# Substitutions in a minibinder against a TfoX-like protein

The target was a TfoX-like protein from Roseobacteraceae.

Target sequence: MALGDSDIAFALELFEPLGDLTTRRMFGGMAIYHQGVIFALLRSDATLLLKAEGDFRARLEADGWDRWTHTRKNGTETSMPYYIIPSEVLDDPESASDLARASLDSR

Starting minibinder: QEEEEEEEDLTIREAREALELLRDFMEFWQDIIEDGGKPSKDDVRMYKEMQKEFKSFEKALLKLLKAQ

In silico complex, binder last:
């Protein structure tokens, strides 16, 4: 399923309180920038993911967020530093924007 | 600055960010392709698109750095 205009509009409205948002289509999805820094991805299936590294990553994992992973045949995992944004956060723009700021600060 | 309008603006910072993302993603996708299963045509096409985009951003970054 390809990204629709409504999926893109949702993501931009969610993070609008940050200001200074730009986007760039890449590999069927969309990278979302704040002041030239990527903090979120909108995947081609419309899944919205938040970039997290360092201590912020550990916080999200402790809160039960799922990391974008692939499990190899031998059972080991490889992953992207991106976490699926839970529905309760998608329903709360203030929370989403606060977490986006935390993502940006972890850089 | 008018070069920072909409989707056509690209800064050095934005290009470096895109290259980092694409490098991580190409490694990730290569693991999927090489994991012993038959890669789908869509998976291979996605990987090739990532490579094409990486080269494009790399070329753009070099051009921007030379213009400094």
């Amino acid at each position: 399923m390809a990204l629709g205009d409504s999926d893109i509009a949702f993501a931009l409205e969610l993070f609008e309180p940050l200001g200074d948002l730009t986007t760039r289509r890449m590999f069927g999805g969309m990278a979302i920038y704040h002041q030239g820094v990527i903090f979120a991805l909108l995947r081609s299936d419309a899944t919205l993911l938040l970039k997290a590294e360092g201590d912020f990553r550990a916080r999200l994992e402790a809160d039960g967020w799922d990391r974008w992973t692939h499990t190899r045949k031998n059972g080991t995992e490889t992953s992207m530093p991106y976490y699926i944004i839970p529905s309760e956060v998608l329903d709360d723009p203030e929370s989403a924007s606060d977490l986006a700021r935390a993502s940006l600060d972890s850089r | 600055q008018e070069e920072e309008e909409e989707e056509e603006d690209l800064t050095i910072r934005e290009a470096r960010e895109a290259l980092e993302l694409l490098r991580d993603f190409m490694e990730f996708w290569q693991d999927i392709i090489e994991d012993g299963g038959k890669p789908s045509k869509d998976d291979v096409r996605m990987y090739k698109e990532m490579q094409k985009e990486f080269k494009s951003f790399e070329k753009a970054l070099l051009k921007l750095l030379k213009a400094q």

All structures and changes in binding described here were predicted by computation, and none was measured.

## 1. Glu17 to Gln and Met46 to Tyr

Changing binder Glu17 to Gln and Met46 to Tyr was predicted to weaken binding greatly, and no reliable complex emerged. Glu17, in the second helix, had formed a salt bridge with target Arg107, which neutral Gln cannot make. Met46, in the third helix, had rested on target Phe27, where Tyr may fit poorly. The starting design was kept.

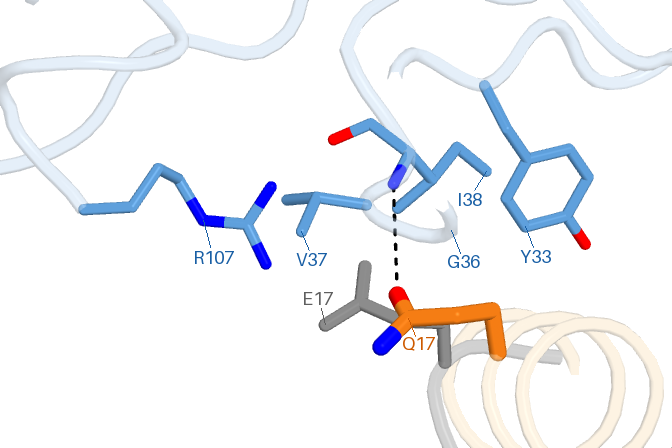
Glu17 to Gln near target Ile38 and Arg107, with the old side chain gray, the new one orange and target residues blue. Dashes in these pictures mark polar contacts in a single prediction; the text follows the consensus of the predictions, so the two can differ.

## 2. Leu21 to Glu and Asp35 to Leu

Replacing Leu21 with Glu and Asp35 with Leu gave a large predicted loss, with no dependable placement of the binder. Leu21 had sat among target Met26, Ile38, Leu41 and Tyr82, a hydrophobic setting probably hostile to a charge. At the end of the second helix, Leu could not reproduce the side-chain hydrogen bonding available to Asp35 beside target His70.

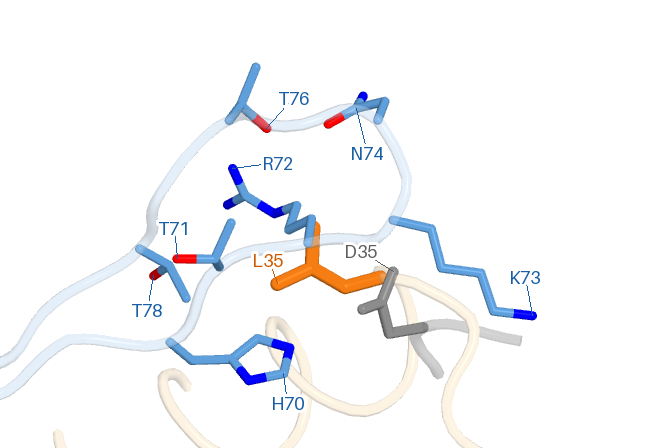
Asp35 to Leu, laid onto the earlier pose, beside target His70, Arg72 and Lys73.

## 3. Leu10 to Asp and Gly36 to Glu

The loop substitutions Leu10 to Asp and Gly36 to Glu were computed to be unfavorable. Leu10 had grazed target Arg24, whereas Asp10 lay against target Gln35. Glu36 retained the backbone hydrogen bond to target Lys73. Elsewhere, binder Glu14 exchanged its hydrogen bond to target Tyr33 for one to Thr22, and packing on target Ile38 and Phe27 was lost, suggesting a less snug fit.

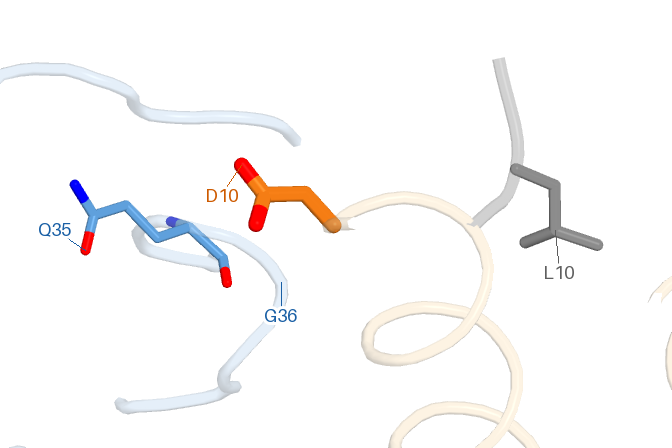
Leu10 to Asp near target Gln35 and Gly36, with the old binder laid onto the new pose.

## 4. Leu10 to Pro and Asp35 to Leu

With Leu10 changed to Pro and Asp35 to Leu, predicted binding fell sharply and the binder's position was uncertain. Leu10 had made little contact, although Pro could constrain its loop. A second large loss involving Leu35 suggested that the hydrogen bonds from Asp35 to target His70 and the Lys73 backbone mattered, but neither variant isolated them.

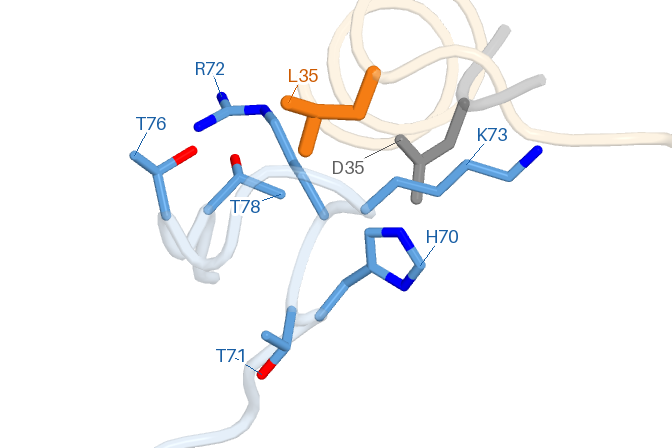
Asp35 to Leu, superposed on the earlier pose, with target His70, Arg72 and Lys73.

## 5. Glu14 to Tyr and Glu20 to Lys

The variant combining Glu14 to Tyr with Glu20 to Lys was far inferior by the score and yielded no trustworthy structure. Glu14 had packed against target Tyr33 and Gly36, where a ring might not fit. Glu20 had formed salt bridges with target Lys51 and Arg107, which Lys could repel, even while relieving a like-charge pairing with target Glu53.

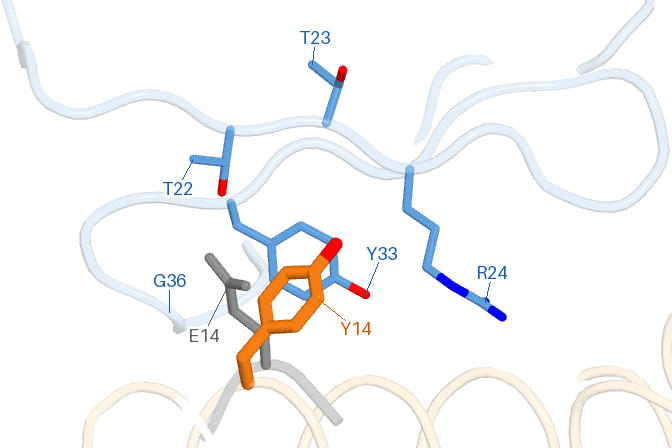
Glu14 to Tyr among target Arg24, Tyr33 and Gly36.

## 6. Glu6 to Asn and Asp24 to Leu

Changing Glu6 to Asn and Asp24 to Leu was predicted to strengthen binding. Position 6, in the first helix, made no lasting target contact before or after. In the second helix, Asp24 had lain on target Met80, and Leu24 reached both Met80 and Pro81. Matching this nonpolar patch with a nonpolar side chain is the likelier explanation, though it was not tested alone.

The gain came even though binder Glu20 lost its salt bridges and Leu21 its contact with target Met26. This variant became the best design so far and the basis for further substitutions.

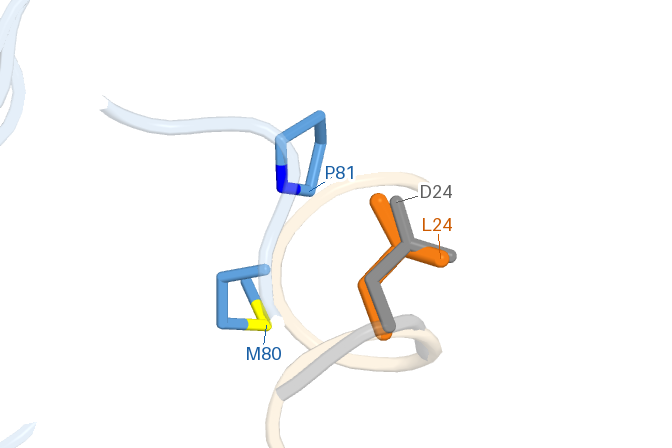
Asp24 to Leu beside target Met80 and Pro81.

## 7. Arg13 to His and Ala18 to Phe

Predicted binding was greatly reduced by Arg13 to His with Ala18 to Phe. Arg13 had hydrogen-bonded to the backbone of target Gln35, but the shorter His only brushed target Gly36. Phe18 added target Arg24 to the Met26 contact made by Ala. Its bulk may have disturbed its neighbors, since binder Glu14 lost a salt bridge with Arg24, and binder Leu22 and Glu53 left Met26 as Leu21 and Phe25 met it.

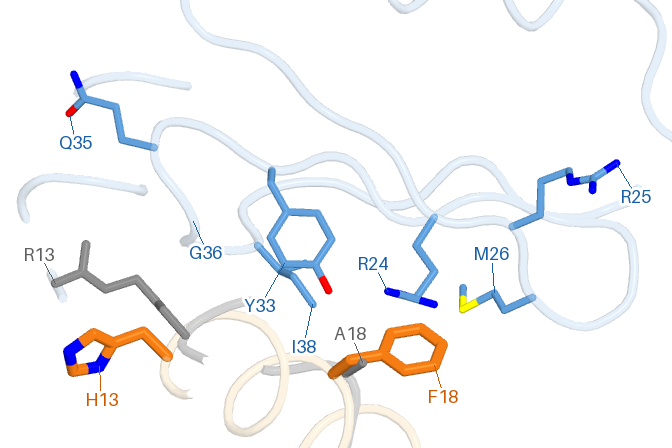
Ala18 to Phe and Arg13 to His, with target Arg24, Met26, Gln35 and Gly36.

## 8. Phe25 to Leu and Phe28 to Ile

A predicted loss followed the replacement of Phe25 by Leu and Phe28 by Ile. Leu25 kept target Phe27, Trp68 and Met80 but no longer reached Leu41. Phe28 had spanned target Trp68 to His70 and Thr78 to Met80, whereas Ile28 touched only His70 and Met80. The smaller side chains apparently covered this broad surface less well than the rings.

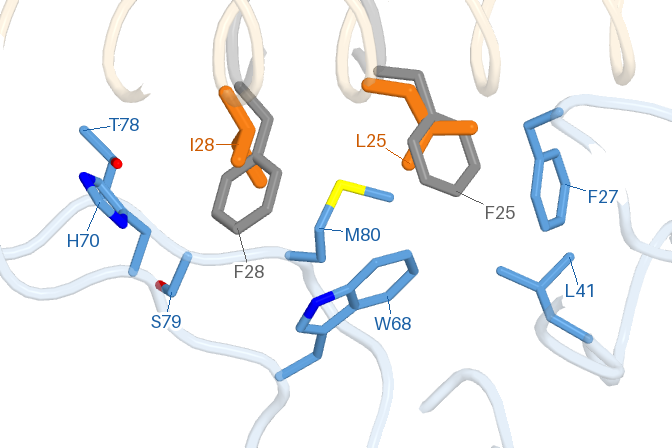
Phe28 to Ile and Phe25 to Leu against target Leu41, Trp68, His70 and Met80.

## 9. Arg13 to Met and Ala18 to Gly

Arg13 to Met together with Ala18 to Gly was inferior by the score. Met13 still packed on target Gly36 but could not donate the hydrogen bond to the Gln35 backbone. Without the Ala methyl group, Gly18 only skimmed target Met26, Tyr33 and Ile38, and it may also have loosened the helix.

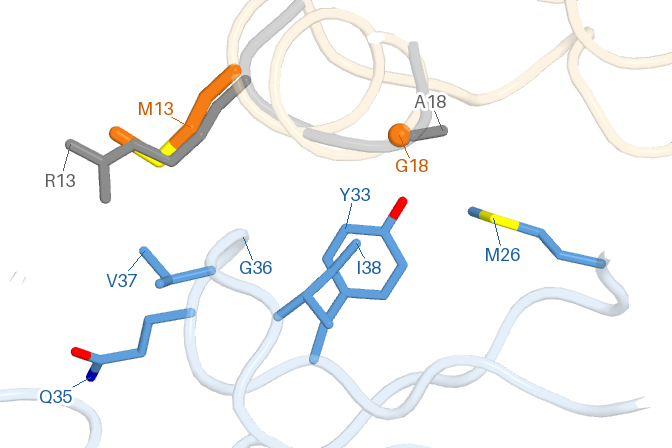
Arg13 to Met and Ala18 to Gly near target Met26, Gln35 and Gly36.

## 10. Glu14 to Tyr and Glu53 to Lys

Substituting Tyr for Glu14 and Lys for Glu53 was computed to be highly unfavorable, leaving the binding mode unresolved. Tyr removed the charge that had paired with target Arg24. Binder Glu53, in the third helix, had packed on target Met26 and hydrogen-bonded to the Phe27 backbone, a role in which a Lys side chain cannot act as acceptor.

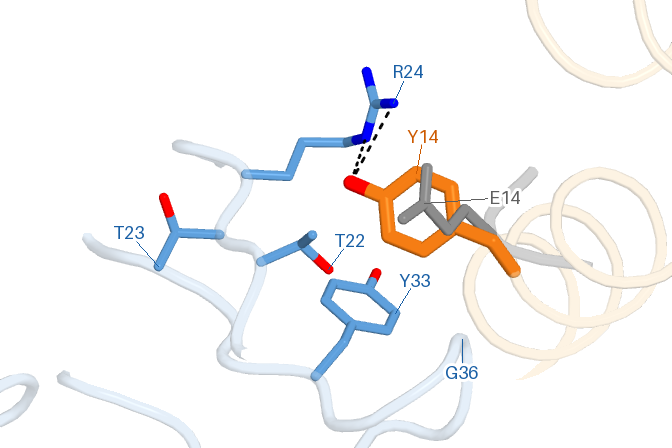
Glu14 to Tyr with target Thr22, Arg24 and Tyr33.

## 11. Glu14 to Asp and Phe28 to Leu

Glu14 to Asp with Phe28 to Leu was predicted to weaken binding severely, and no credible complex was obtained. Asp preserved the charge but may have been too short to pair well with target Arg24. Leu preserved hydrophobicity but lacked the flat ring that had covered target Trp68, His70 and Met80.

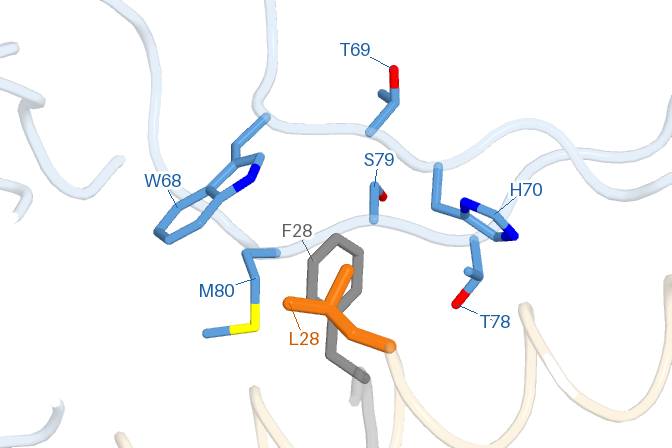
Phe28 to Leu, placed on the earlier pose, among target Trp68, His70, Thr78 and Met80.

## 12. Ala18 to Gly and Asp31 to Ser

Changing Ala18 to Gly and Asp31 to Ser reduced predicted binding. Gly18 again made only faint contact with target Met26. Asp31 had formed a salt bridge with target Arg72 and a hydrogen bond with Thr78; Ser31 hydrogen-bonded to Arg72 and merely packed on Thr78, probably a weaker arrangement. Binder Leu10 also lost its packing on target Arg24.

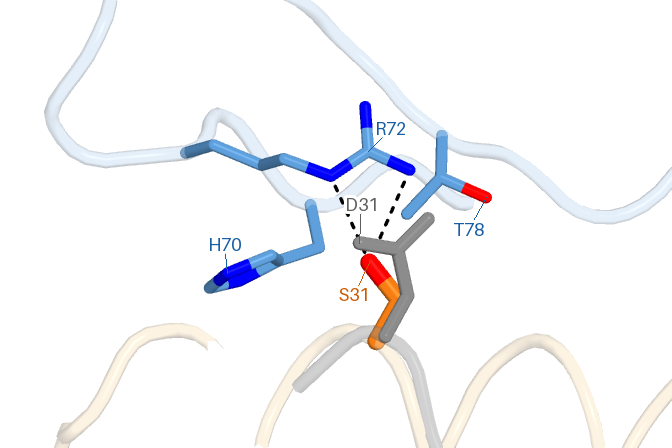
Asp31 to Ser beside target Arg72 and Thr78.

## 13. Glu17 to Asp and Phe57 to Ile

The pair Glu17 to Asp and Phe57 to Ile produced a large predicted loss and no reliable docked structure. Glu17 had packed on target Val37 and Ile38 while reaching the Ile38 backbone and Arg107, a span perhaps beyond the shorter Asp. In the third helix, Ile removed the ring that had rested on target Arg24 and Met26.

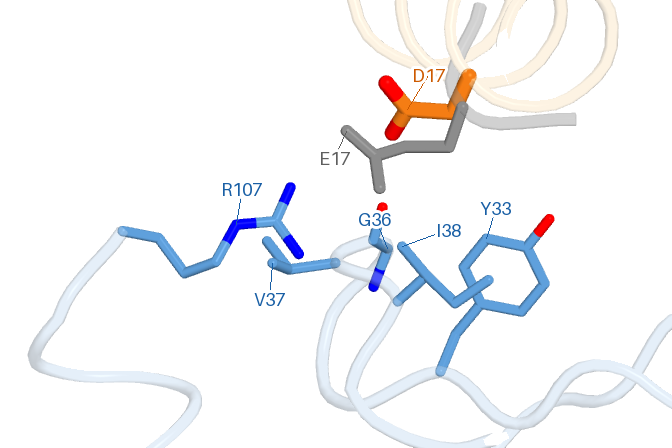
Glu17 to Asp near target Val37, Ile38 and Arg107.

## 14. Leu21 to Val and Asp31 to Tyr

Leu21 to Val combined with Asp31 to Tyr was far inferior by the score, with the binder's placement in doubt. Val is shorter than Leu and less suited to helices, so it may have underfilled the site lined by target Ile38, Leu41 and Tyr82. Tyr31 replaced the charged partner of target Arg72 with a bulky neutral ring.

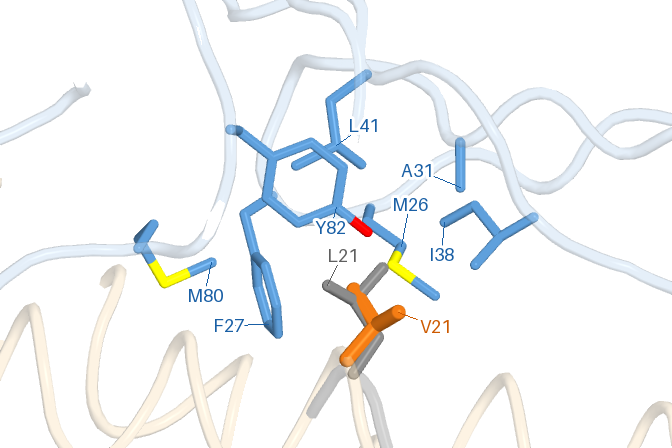
Leu21 to Val among target Ile38, Leu41 and Tyr82.

## 15. Glu17 to Val and Glu53 to Ala

Predicted binding dropped steeply when Glu17 became Val and Glu53 became Ala, and no convincing complex formed. These glutamates had hydrogen-bonded to the target backbone at Ile38 and Phe27, respectively. Neither nonpolar side chain could do so, which may have left backbone groups without partners, and Val could not pair with target Arg107.

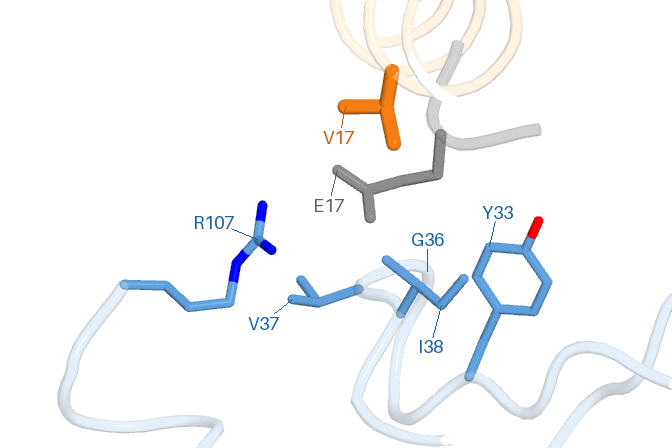
Glu17 to Val with target Val37, Ile38 and Arg107.

## 16. Arg13 to Val and Glu17 to Gln

Changing Arg13 to Val and Glu17 to Gln was computed to be strongly unfavorable. Val13 had no persistent target contact, and Gln17 only grazed target Tyr33 and Gly36. The bonds to target Gln35, Ile38 and Arg107 were gone, and binder Glu14 and Ala18 lost target Tyr33 and Met26, respectively. The start of the second helix appeared to have lost its anchoring.

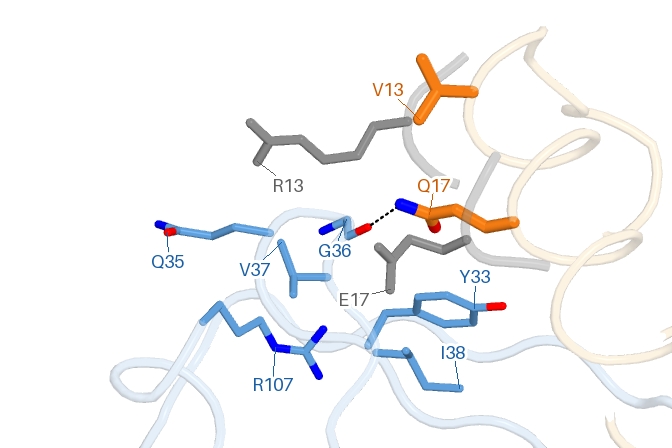
Glu17 to Gln and Arg13 to Val near target Gln35, Gly36, Ile38 and Arg107.

## 17. Glu14 to Val and Phe28 to His

Glu14 to Val with Phe28 to His brought a large predicted loss, and the complex could not be modelled with confidence. Val could not form the salt bridge with target Arg24. His retained a ring, but a smaller, more polar one that may suit target Trp68 and Met80 less well than Phe.

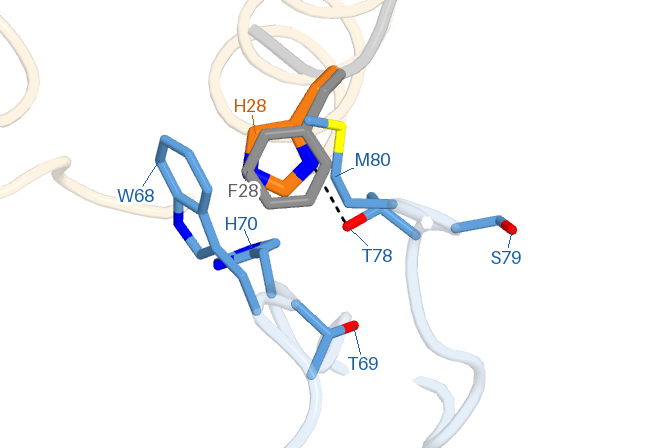
Phe28 to His against target Trp68, His70 and Met80.

## 18. Leu22 to Lys and Phe57 to Leu

Replacing Leu22 with Lys and Phe57 with Leu was predicted to weaken binding substantially. Both original residues had packed on target Met26, and Phe57 also on Arg24. Lys22 made only glancing contact and Leu57 none that persisted. Although binder Leu21 gained Met26, Ala18 lost it and Glu14 lost its salt bridge, suggesting that the enclosure around target Met26 and Arg24 had loosened.

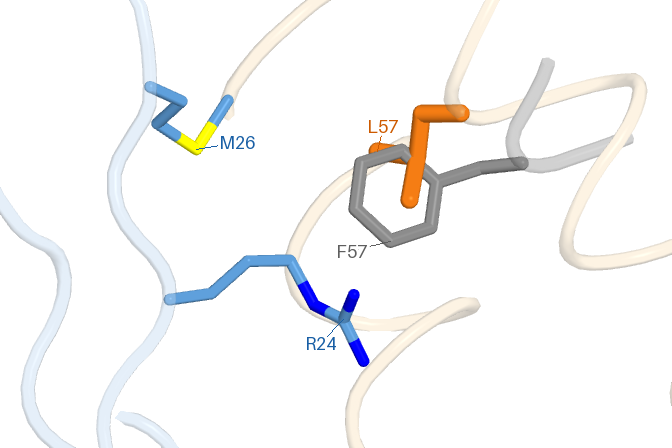
Phe57 to Leu beside target Arg24 and Met26.

## 19. Leu10 to Ile and Gly37 to Ser

The loop substitutions Leu10 to Ile and Gly37 to Ser improved predicted binding. Ile10 packed on target Arg24 as Leu had, and Ser37 lightly touched target Lys73, where Gly had made no lasting contact. These small differences do not explain the gain, although both residues could restrict loop flexibility. Both substitutions were retained.

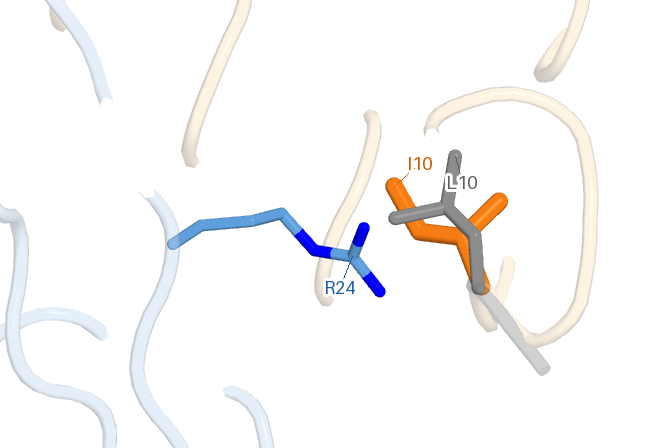
Leu10 to Ile beside target Arg24.

## The resulting design and the target's preferences

Variant 19 was the best overall, carrying Asn6, Ile10, Leu24 and Ser37. It had a confidently modelled interface and was predicted to bind far better than the starting design.

Final minibinder: QEEEENEEDITIREAREALELLRLFMEFWQDIIEDGSKPSKDDVRMYKEMQKEFKSFEKALLKLLKAQ

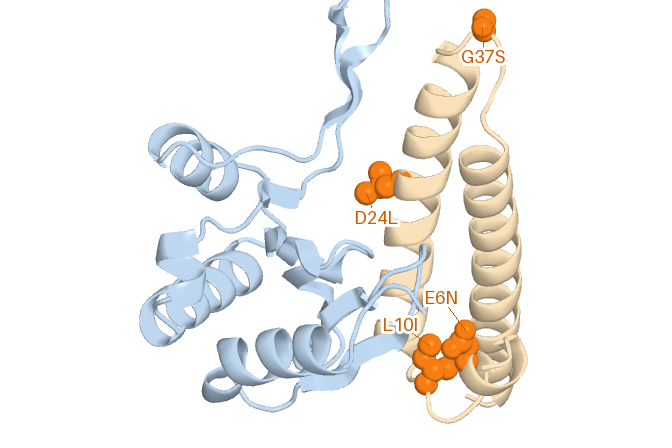
The final complex, with the target pale blue, the binder pale orange and side chains differing from the start as orange spheres.

Because substitutions came in pairs, preferences at single positions remain inferences. The predictions favored a second helix with a hydrophobic center: Leu21 against target Ile38, Leu41 and Tyr82, Leu24 on target Met80 and Pro81, and Phe25 and Phe28 over target Trp68 and Met80. Target Met26 was best surrounded by a small Ala18 with Leu22 and, from the third helix, Phe57, while binder Met46 and Met50 covered target Phe27.

Around this center, the predictions favored polar residues of the right charge and length. Binder Arg13, Glu17 and Glu53 hydrogen-bonded to the target backbone, and binder Glu14, Glu17 and Asp31 paired with target Arg24, Arg107 and Arg72, respectively. Binder Asp35 held target His70 and Lys73.

Designs fared worse when these acids were shortened, neutralized or reversed in charge, when Arg13 or the Phe rings were replaced, when Ala18 became Gly or Phe, or when charge entered positions 21 or 22. In the loops, the predictions favored Ile10 with Ser37 and disfavored variants carrying Asp or Pro at position 10.